Designing a nanobody against a Solirubrobacterales HPr domain-containing protein

The surface this binder covers is a short, exposed strand and the helices beside it, part of an HPr domain-containing protein from Solirubrobacterales. The binder is a 124-residue nanobody, numbered sequentially rather than by an antibody scheme. Every structure and binding outcome here is computed, with nothing measured.

Target sequence: MSNDVPMMCSLSAGDLRVRLAEMADLGRTALQTTRIEPLQAQLRFAAGAGVRDRVDAIVVAEAQCCSFLEMRATAEPDTVVLTIDARAGAEVVLAGLVDAFRGEPPTS

Starting nanobody: QVQLVESGGGLVQPGGSLRLSCAASGFTSRIKTMAWFRQAPGKEREGVSWLLPGLAMTTYVDSVKDRFTISRHNANNTVYLQMNMLKPEDTAIYYCAALRRYSVFEDPEEYDYWGQGTQVTVSS

Here is the predicted structure of the unmutated complex.
Amino acid sequence: MSNDVPMMCSLSAGDLRVRLAEMADLGRTALQTTRIEPLQAQLRFAAGAGVRDRVDAIVVAEAQCCSFLEMRATAEPDTVVLTIDARAGAEVVLAGLVDAFRGEPPTS
Amino acid sequence: QVQLVESGGGLVQPGGSLRLSCAASGFTSRIKTMAWFRQAPGKEREGVSWLLPGLAMTTYVDSVKDRFTISRHNANNTVYLQMNMLKPEDTAIYYCAALRRYSVFEDPEEYDYWGQGTQVTVSS
């Protein structure tokens, strides 16, 4: 029996598009800092109208799909902090998720 | 530069199975989305399935859901499309596409790299 358990999450195409767009937009408009370790990341978003609710929605959506990550949102003065913990073996997925919030810079 | 090469197409009876392969080579470290598209005669090229390996996420169009499975072999940068319960309406040229962003774009013009295509024909 293989020790490699597939860590794949299947979503409807619509849900996946919305998830990706929301992460990129939140990152573009509100993300201030990131700290990333192999199995933990913290993303700090500027507080603003709806930012906490948007981060909370992502936390709920990820919990329904990705058991290899644990996410939680907490409030600080003027910031919303998203903490992501990954199980051993999910380091690449943690990094990829942080990257999805950062978005891809233009090629040039 | 990234090159994509599809293989595994062929002629199969309805209800049968095929496994398509898409081998990626070159500067593949920035590929964030791999996708399968298909184009039936006289129709537009349409998306079929998407794999975002860095996010551990997949998706499918409804017409192939539960029949097709997209997967990736870690060691060789190869993406597969396992196609089961094939129907005549699945007849098409299947194309592998890659994107340097996380996305499930339906518009083929958004994709950075394309393979040459492999023919799948489902006929009695």

At the outset, the binder's CDR2 runs along target strand residues C9 to L11 and reaches a helix carrying V93, G96, L97 and A100. CDR3 lies across that helix and another carrying target L16, R17 and L20, while K32 in CDR1 forms a salt bridge with target D99. All changes are to the binder, and each step builds on the best design so far, the current lead.

Step 1. Under T58A in CDR2 and S103T in CDR3, predicted affinity moves downward. A58 keeps threonine's backbone hydrogen bonds to target C9 and L11 and touches target M8, but binder A56 loses M8 and binder V104 loses its backbone bond to target R17. Position 103 only grazes target L20 either way. Neither change is kept.

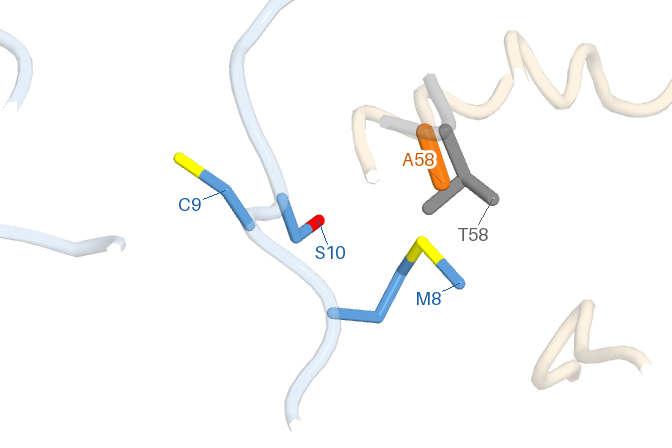
T58A beside target M8, C9 and S10, with the old side chain gray, the new one orange and target residues blue. The close-ups each come from a single predicted structure, whose polar contacts are dashed; a bond that most other predictions lack is treated as absent in the text.

Step 2. Predicted binding after R100S and V104I, both in CDR3, is on par with that of the current lead. Binder position 100 hardly reaches the target with either side chain. I104 retains valine's contacts with target L16 and R17 and adds A13, without apparent benefit. The starting design stays.

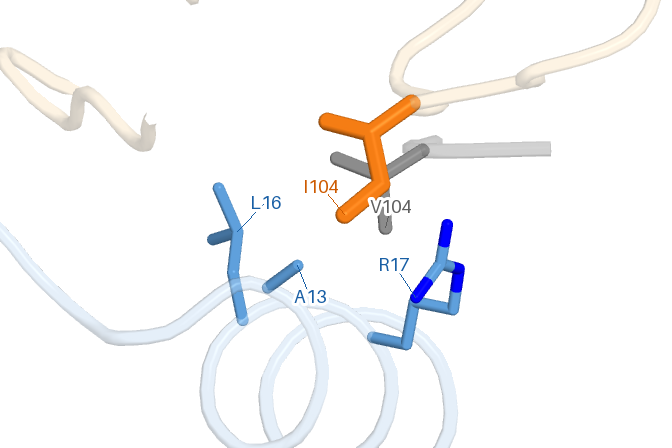
V104I with target A13, L16 and R17.

Step 3. T58A alone is likely a setback for predicted binding. Again the backbone bonds survive, and A58 gains target M8 as binder A56 loses it. This change is thus enough to give a loss like that in step 1. Alanine's weak preference for strand geometry may be the cause, and it is dropped.

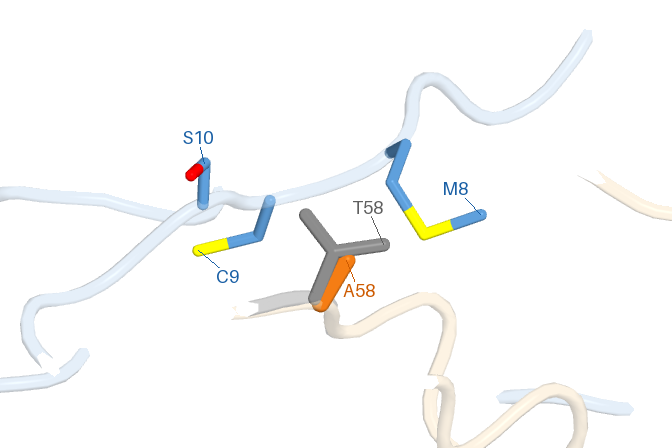
T58A against target M8, C9 and S10.

Step 4. The Y102V and E106V variant should, by prediction, bind far less tightly than the current lead. In CDR3, Y102 spans target L20, G96, D99 and A100, and E106 forms a salt bridge with target R17. Valines offer neither that reach nor that charge, and the variant has no reliably modelled placement. Both are discarded.

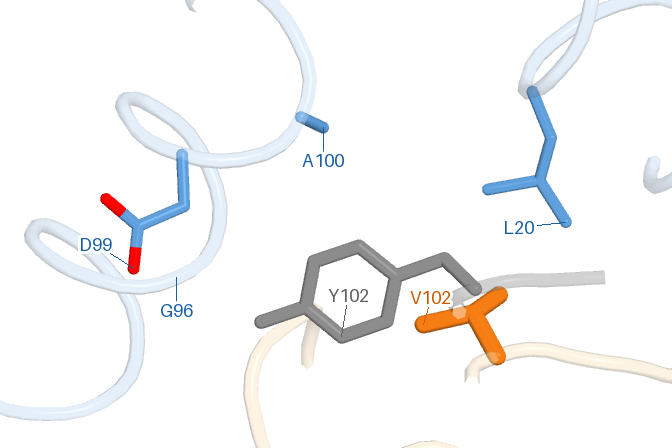
Y102V among target L20, G96, D99 and A100.

Step 5. G54F in CDR2 with E106S may leave the binder about equally potent in the prediction. F54 rests on target V92, which glycine only brushed, and binder Y102 gains hydrogen bonds to target G96 and D99. S106 gives up the salt bridge to target R17. That bridge seems dispensable, or at least replaceable, which casts suspicion on Y102V in step 4. The lead is unchanged.

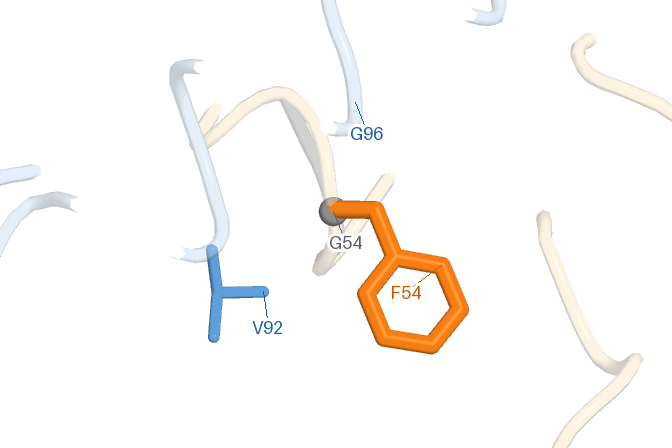
G54F near target V92 and G96.

Step 6. Under L55F and T58E in CDR2, computed affinity falls steeply. L55 normally nestles against target G96, L97 and A100, where a phenyl ring may be too bulky, and E58 adds a charge beside the paired strands. No trustworthy complex emerges to separate these possibilities, and neither change stays.

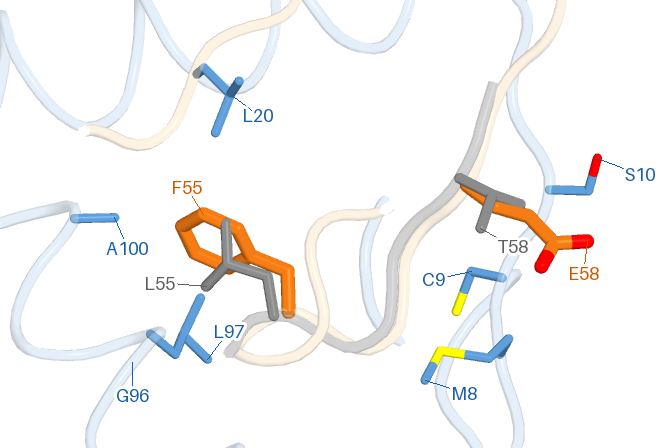
L55F and T58E with target M8, C9, S10, L20, G96, L97 and A100.

Step 7. Modelled binding after V104D matches that of the current lead. Aspartate loses valine's packing on target L16 and R17 and finds no lasting partner. Binder L52 and F105 pick up L16, however, so neighbors appear able to cover for this position. The change is not adopted.

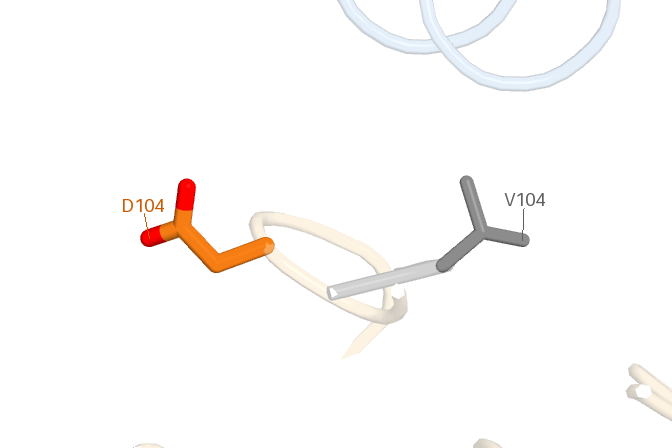
V104D, with the old binder laid onto the new pose and no target residue close enough to draw.

Step 8. G54L is likely an improvement in predicted binding. Like glycine, leucine only skims target V92, V93, G96 and L97. The gains lie elsewhere: binder M57 packs against target L11, and binder Y102 hydrogen-bonds to target D99 and the G96 backbone. Replacing a flexible glycine may steady CDR2, though that is an inference, and phenylalanine brought no net gain in step 5. This becomes the current lead.

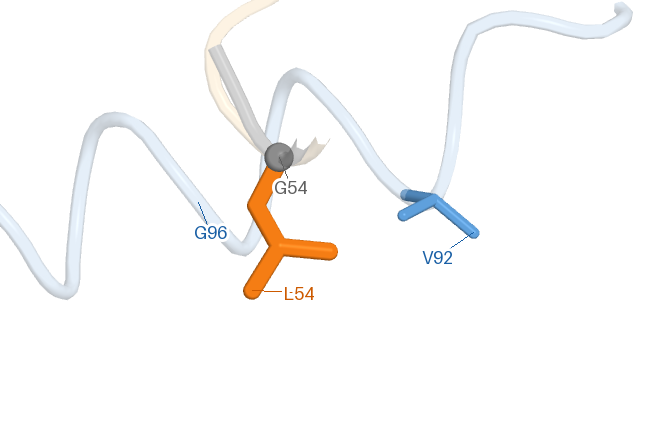
G54L beside target V92 and G96.

Step 9. The T59R variant is expected to bind much less tightly than the current lead. In CDR2, T59 hydrogen-bonds to the backbone of target L11 and A13 while fitting against A13 and L16. Long, charged arginine probably cannot reproduce that close fit, and the prediction settles on no convincing arrangement. Threonine stays.

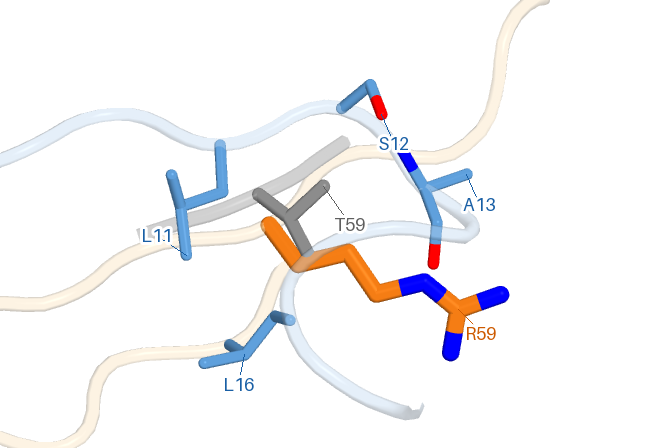
T59R with target L11, S12, A13 and L16.

Step 10. K32Q with L55A may render the binder far less potent, according to the prediction. Glutamine removes the charge behind K32's salt bridges, now to target D99 and E104, and alanine removes most of the side chain covering target G96, L97 and A100. Either could explain why the complex cannot be modelled with confidence. Both are rejected.

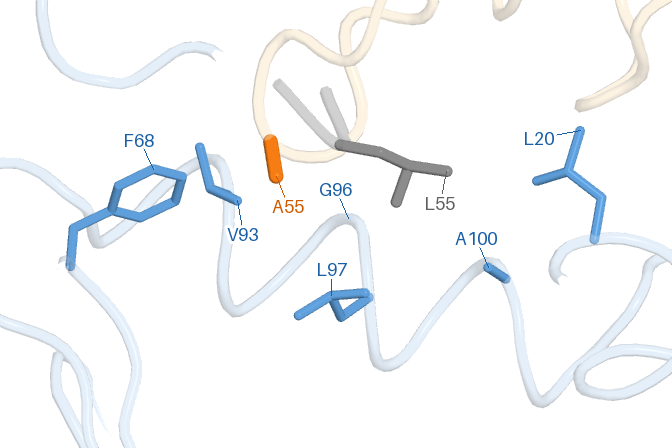
L55A, with the variant laid onto the earlier design's pose, near target L20, F68, V93, G96, L97 and A100.

Step 11. Under L55W and V104I, predicted affinity drops sharply, and the binder's placement becomes uncertain. V104I was tolerated in step 2, so tryptophan is the likelier cause. Leucine seems well sized for the patch around target G96, since variants carrying larger and smaller replacements fare badly, though always alongside another change. The lead holds.

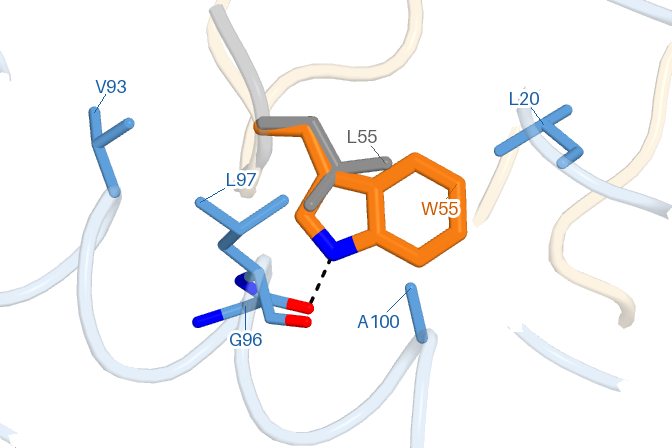
L55W among target L20, V93, G96, L97 and A100.

Step 12. Computed binding after T58Q and V104N is better than that of the current lead. Q58 preserves the backbone bonds to target C9 and L11, lies across M8 and S10, and hydrogen-bonds to S10. N104 has no consistent contact, while binder L52 and F105 take over target L16, as in step 7. Glutamine's fuller coverage of the strand is a plausible explanation, but it is not isolated. Both changes carry forward.

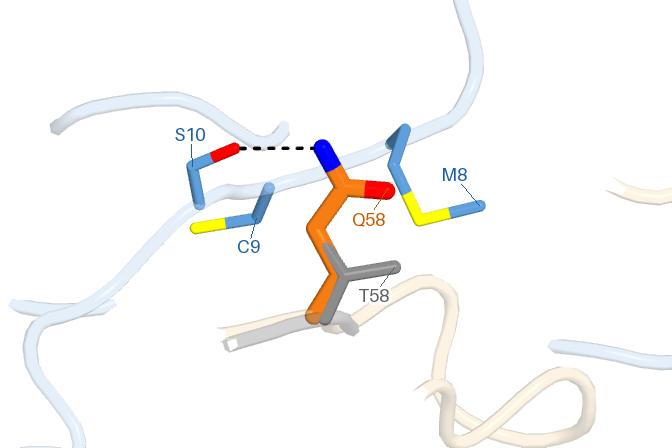
T58Q along target M8, C9 and S10.

Step 13. Q58A with Y102L is likely a major setback for modelled binding. A58 keeps the backbone pairing but loses both packing and the hydrogen bond at target S10. L102 still meets target L20 and adds A100, which binder L55 loses. Alanine at 58 has already hurt by itself, so the share due to leucine is unclear. Neither is retained.

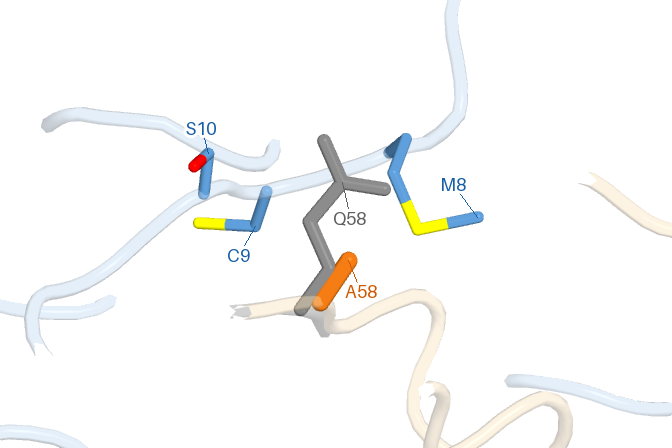
Q58A beside target M8, C9 and S10.

Step 14. The L52K and Q58L variant is predicted to bind far less tightly than the current lead, and yields no dependable docking. In CDR2, L52 sits against target L16 and L20, so lysine would push a charge into a greasy patch. L58 would also forfeit the hydrogen bond to target S10. The pair is set aside.

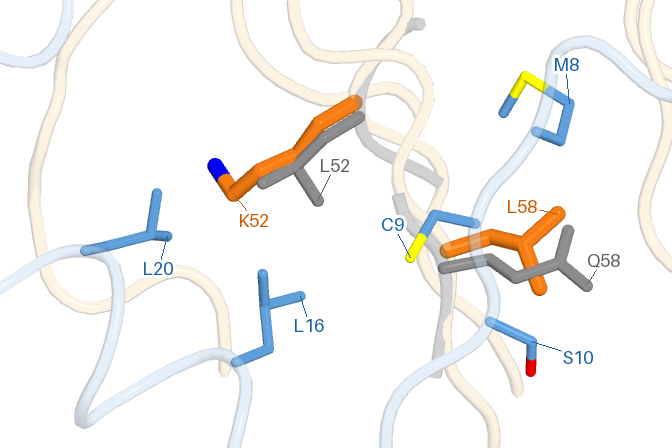
Q58L and L52K with target M8, C9, S10, L16 and L20.

Step 15. P53L with F105V may make the binder much less potent in the model. P53 scarcely meets target V93, but its ring could shape CDR2. F105 in CDR3 covers target L16, R17 and L20, more than valine is likely to reach. With no credible bound structure, the cause stays open and the lead stands.

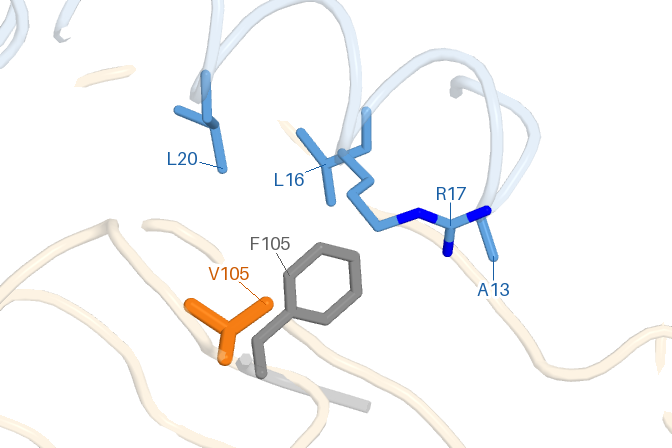
F105V near target A13, L16, R17 and L20.

Step 16. Under L54R, predicted affinity hardly moves. Arginine forms a salt bridge with target D99, where leucine made only glancing contacts with the helix. Binder A56 regains target M8, while binder R101 loses target E104. An exposed ion pair may barely repay the cost of shedding water, and leucine stays for now.

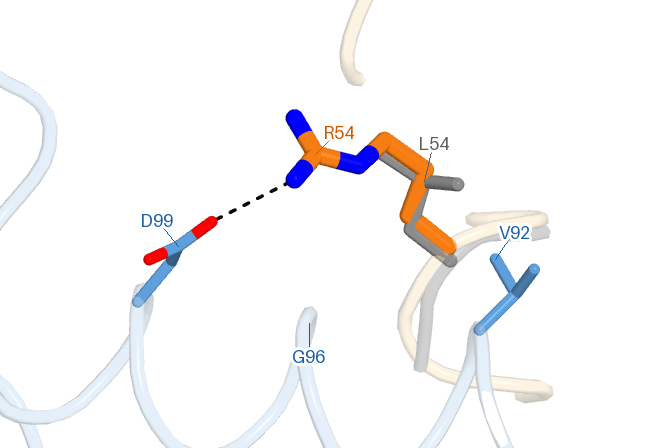
L54R with target V92, G96 and D99.

Step 17. Predicted binding after L54N and F105S is better than that of the current lead. N54 packs on target V92, while S105 gives up phenylalanine's contacts with target L16, R17 and L20. Binder M57 regains target L11, and binder Y102 packs on and hydrogen-bonds to target D99. The loops may seat better, but neither change can claim the credit alone. Losing the ring is tolerable here, which points toward P53L in step 15. Both changes join the lead.

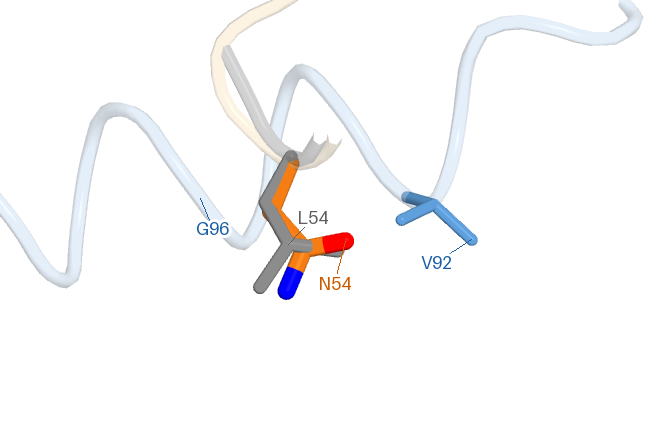
L54N next to target V92 and G96.

Step 18. Q58L alone is likely a wash for computed binding. Leucine keeps the backbone bonds and the packing on target M8 and S10, losing only the hydrogen bond to S10. Covering the strand therefore seems to matter more than that bond, and L52K becomes the main suspect in step 14. Glutamine remains.

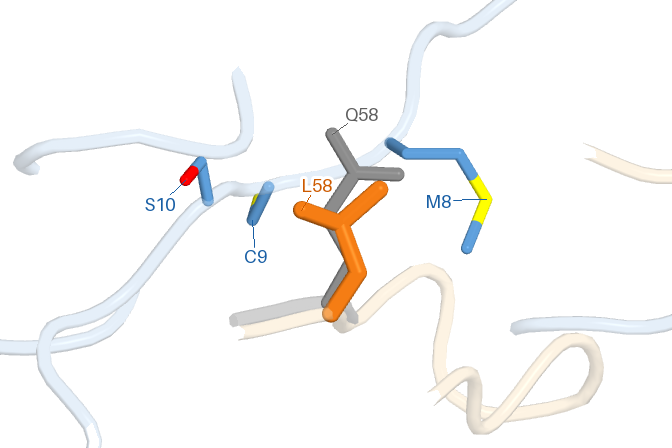
Q58L across target M8, C9 and S10.

Step 19. The Y102D variant is expected to bind less tightly than the current lead. Tyrosine packs on target L20, D99 and A100 and hydrogen-bonds to D99, whereas aspartate just brushes L20. Binder K32 also loses its salt bridge to D99, and binder L55 loses A100. Lost bulk and a negative charge near D99 probably both contribute, so tyrosine stays.

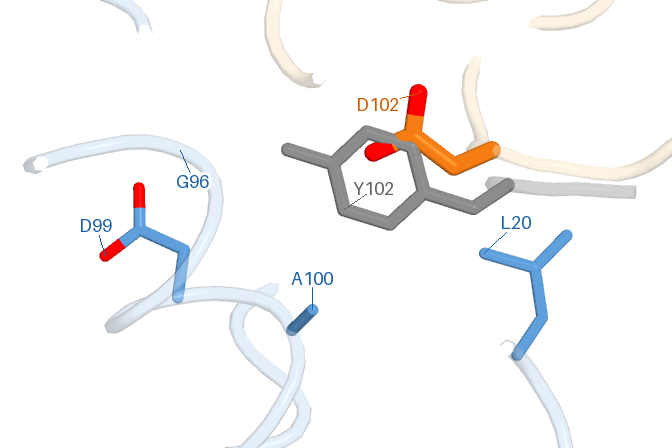
Y102D with target L20, G96, D99 and A100.

The best design overall comes from step 17. It differs from the start by G54N, T58Q, V104N and F105S, has a confidently modelled interface, and is predicted to bind far better.

Final nanobody: QVQLVESGGGLVQPGGSLRLSCAASGFTSRIKTMAWFRQAPGKEREGVSWLLPNLAMQTYVDSVKDRFTISRHNANNTVYLQMNMLKPEDTAIYYCAALRRYSNSEDPEEYDYWGQGTQVTVSS

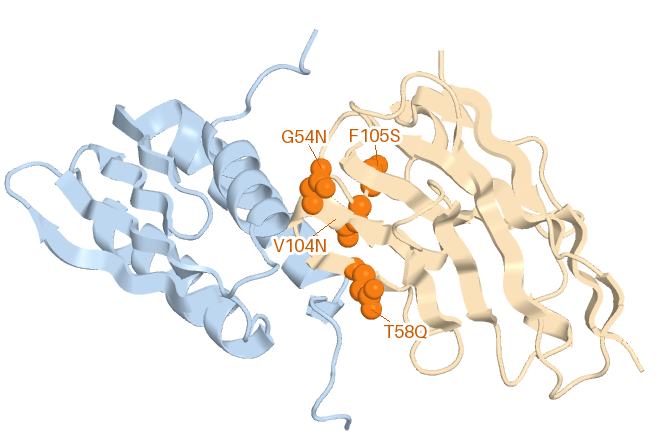
The whole final complex, with the target pale blue, the binder pale orange and side chains that differ from the start as orange spheres.

The predictions favor a binder whose CDR2 pairs with the target's strand, through the backbone of A56 and Q58 to target C9 and L11. Position 58 does well with a side chain long enough to cover target M8 and S10, either glutamine or leucine. Position 59 suits a small threonine that bonds to the target backbone.

On the helices, they favor binder leucines at 52, against target L20, and at 55, against target G96, L97 and A100. Binder Y102 bridges the helices and joins K32 in engaging target D99. The case for L52, L55 and K32 rests on paired changes, so it is less certain.

Binder positions 54 and 104 to 106 are more forgiving. Leucine, arginine and asparagine all serve at 54, and polar residues are acceptable at 104 and 105, with N104 meeting target A13 and L16 in the final model. The predictions argue against alanine at 58, arginine at 59 and aspartate at 102, and more tentatively against a charge at 52, resizing 55 or replacing P53.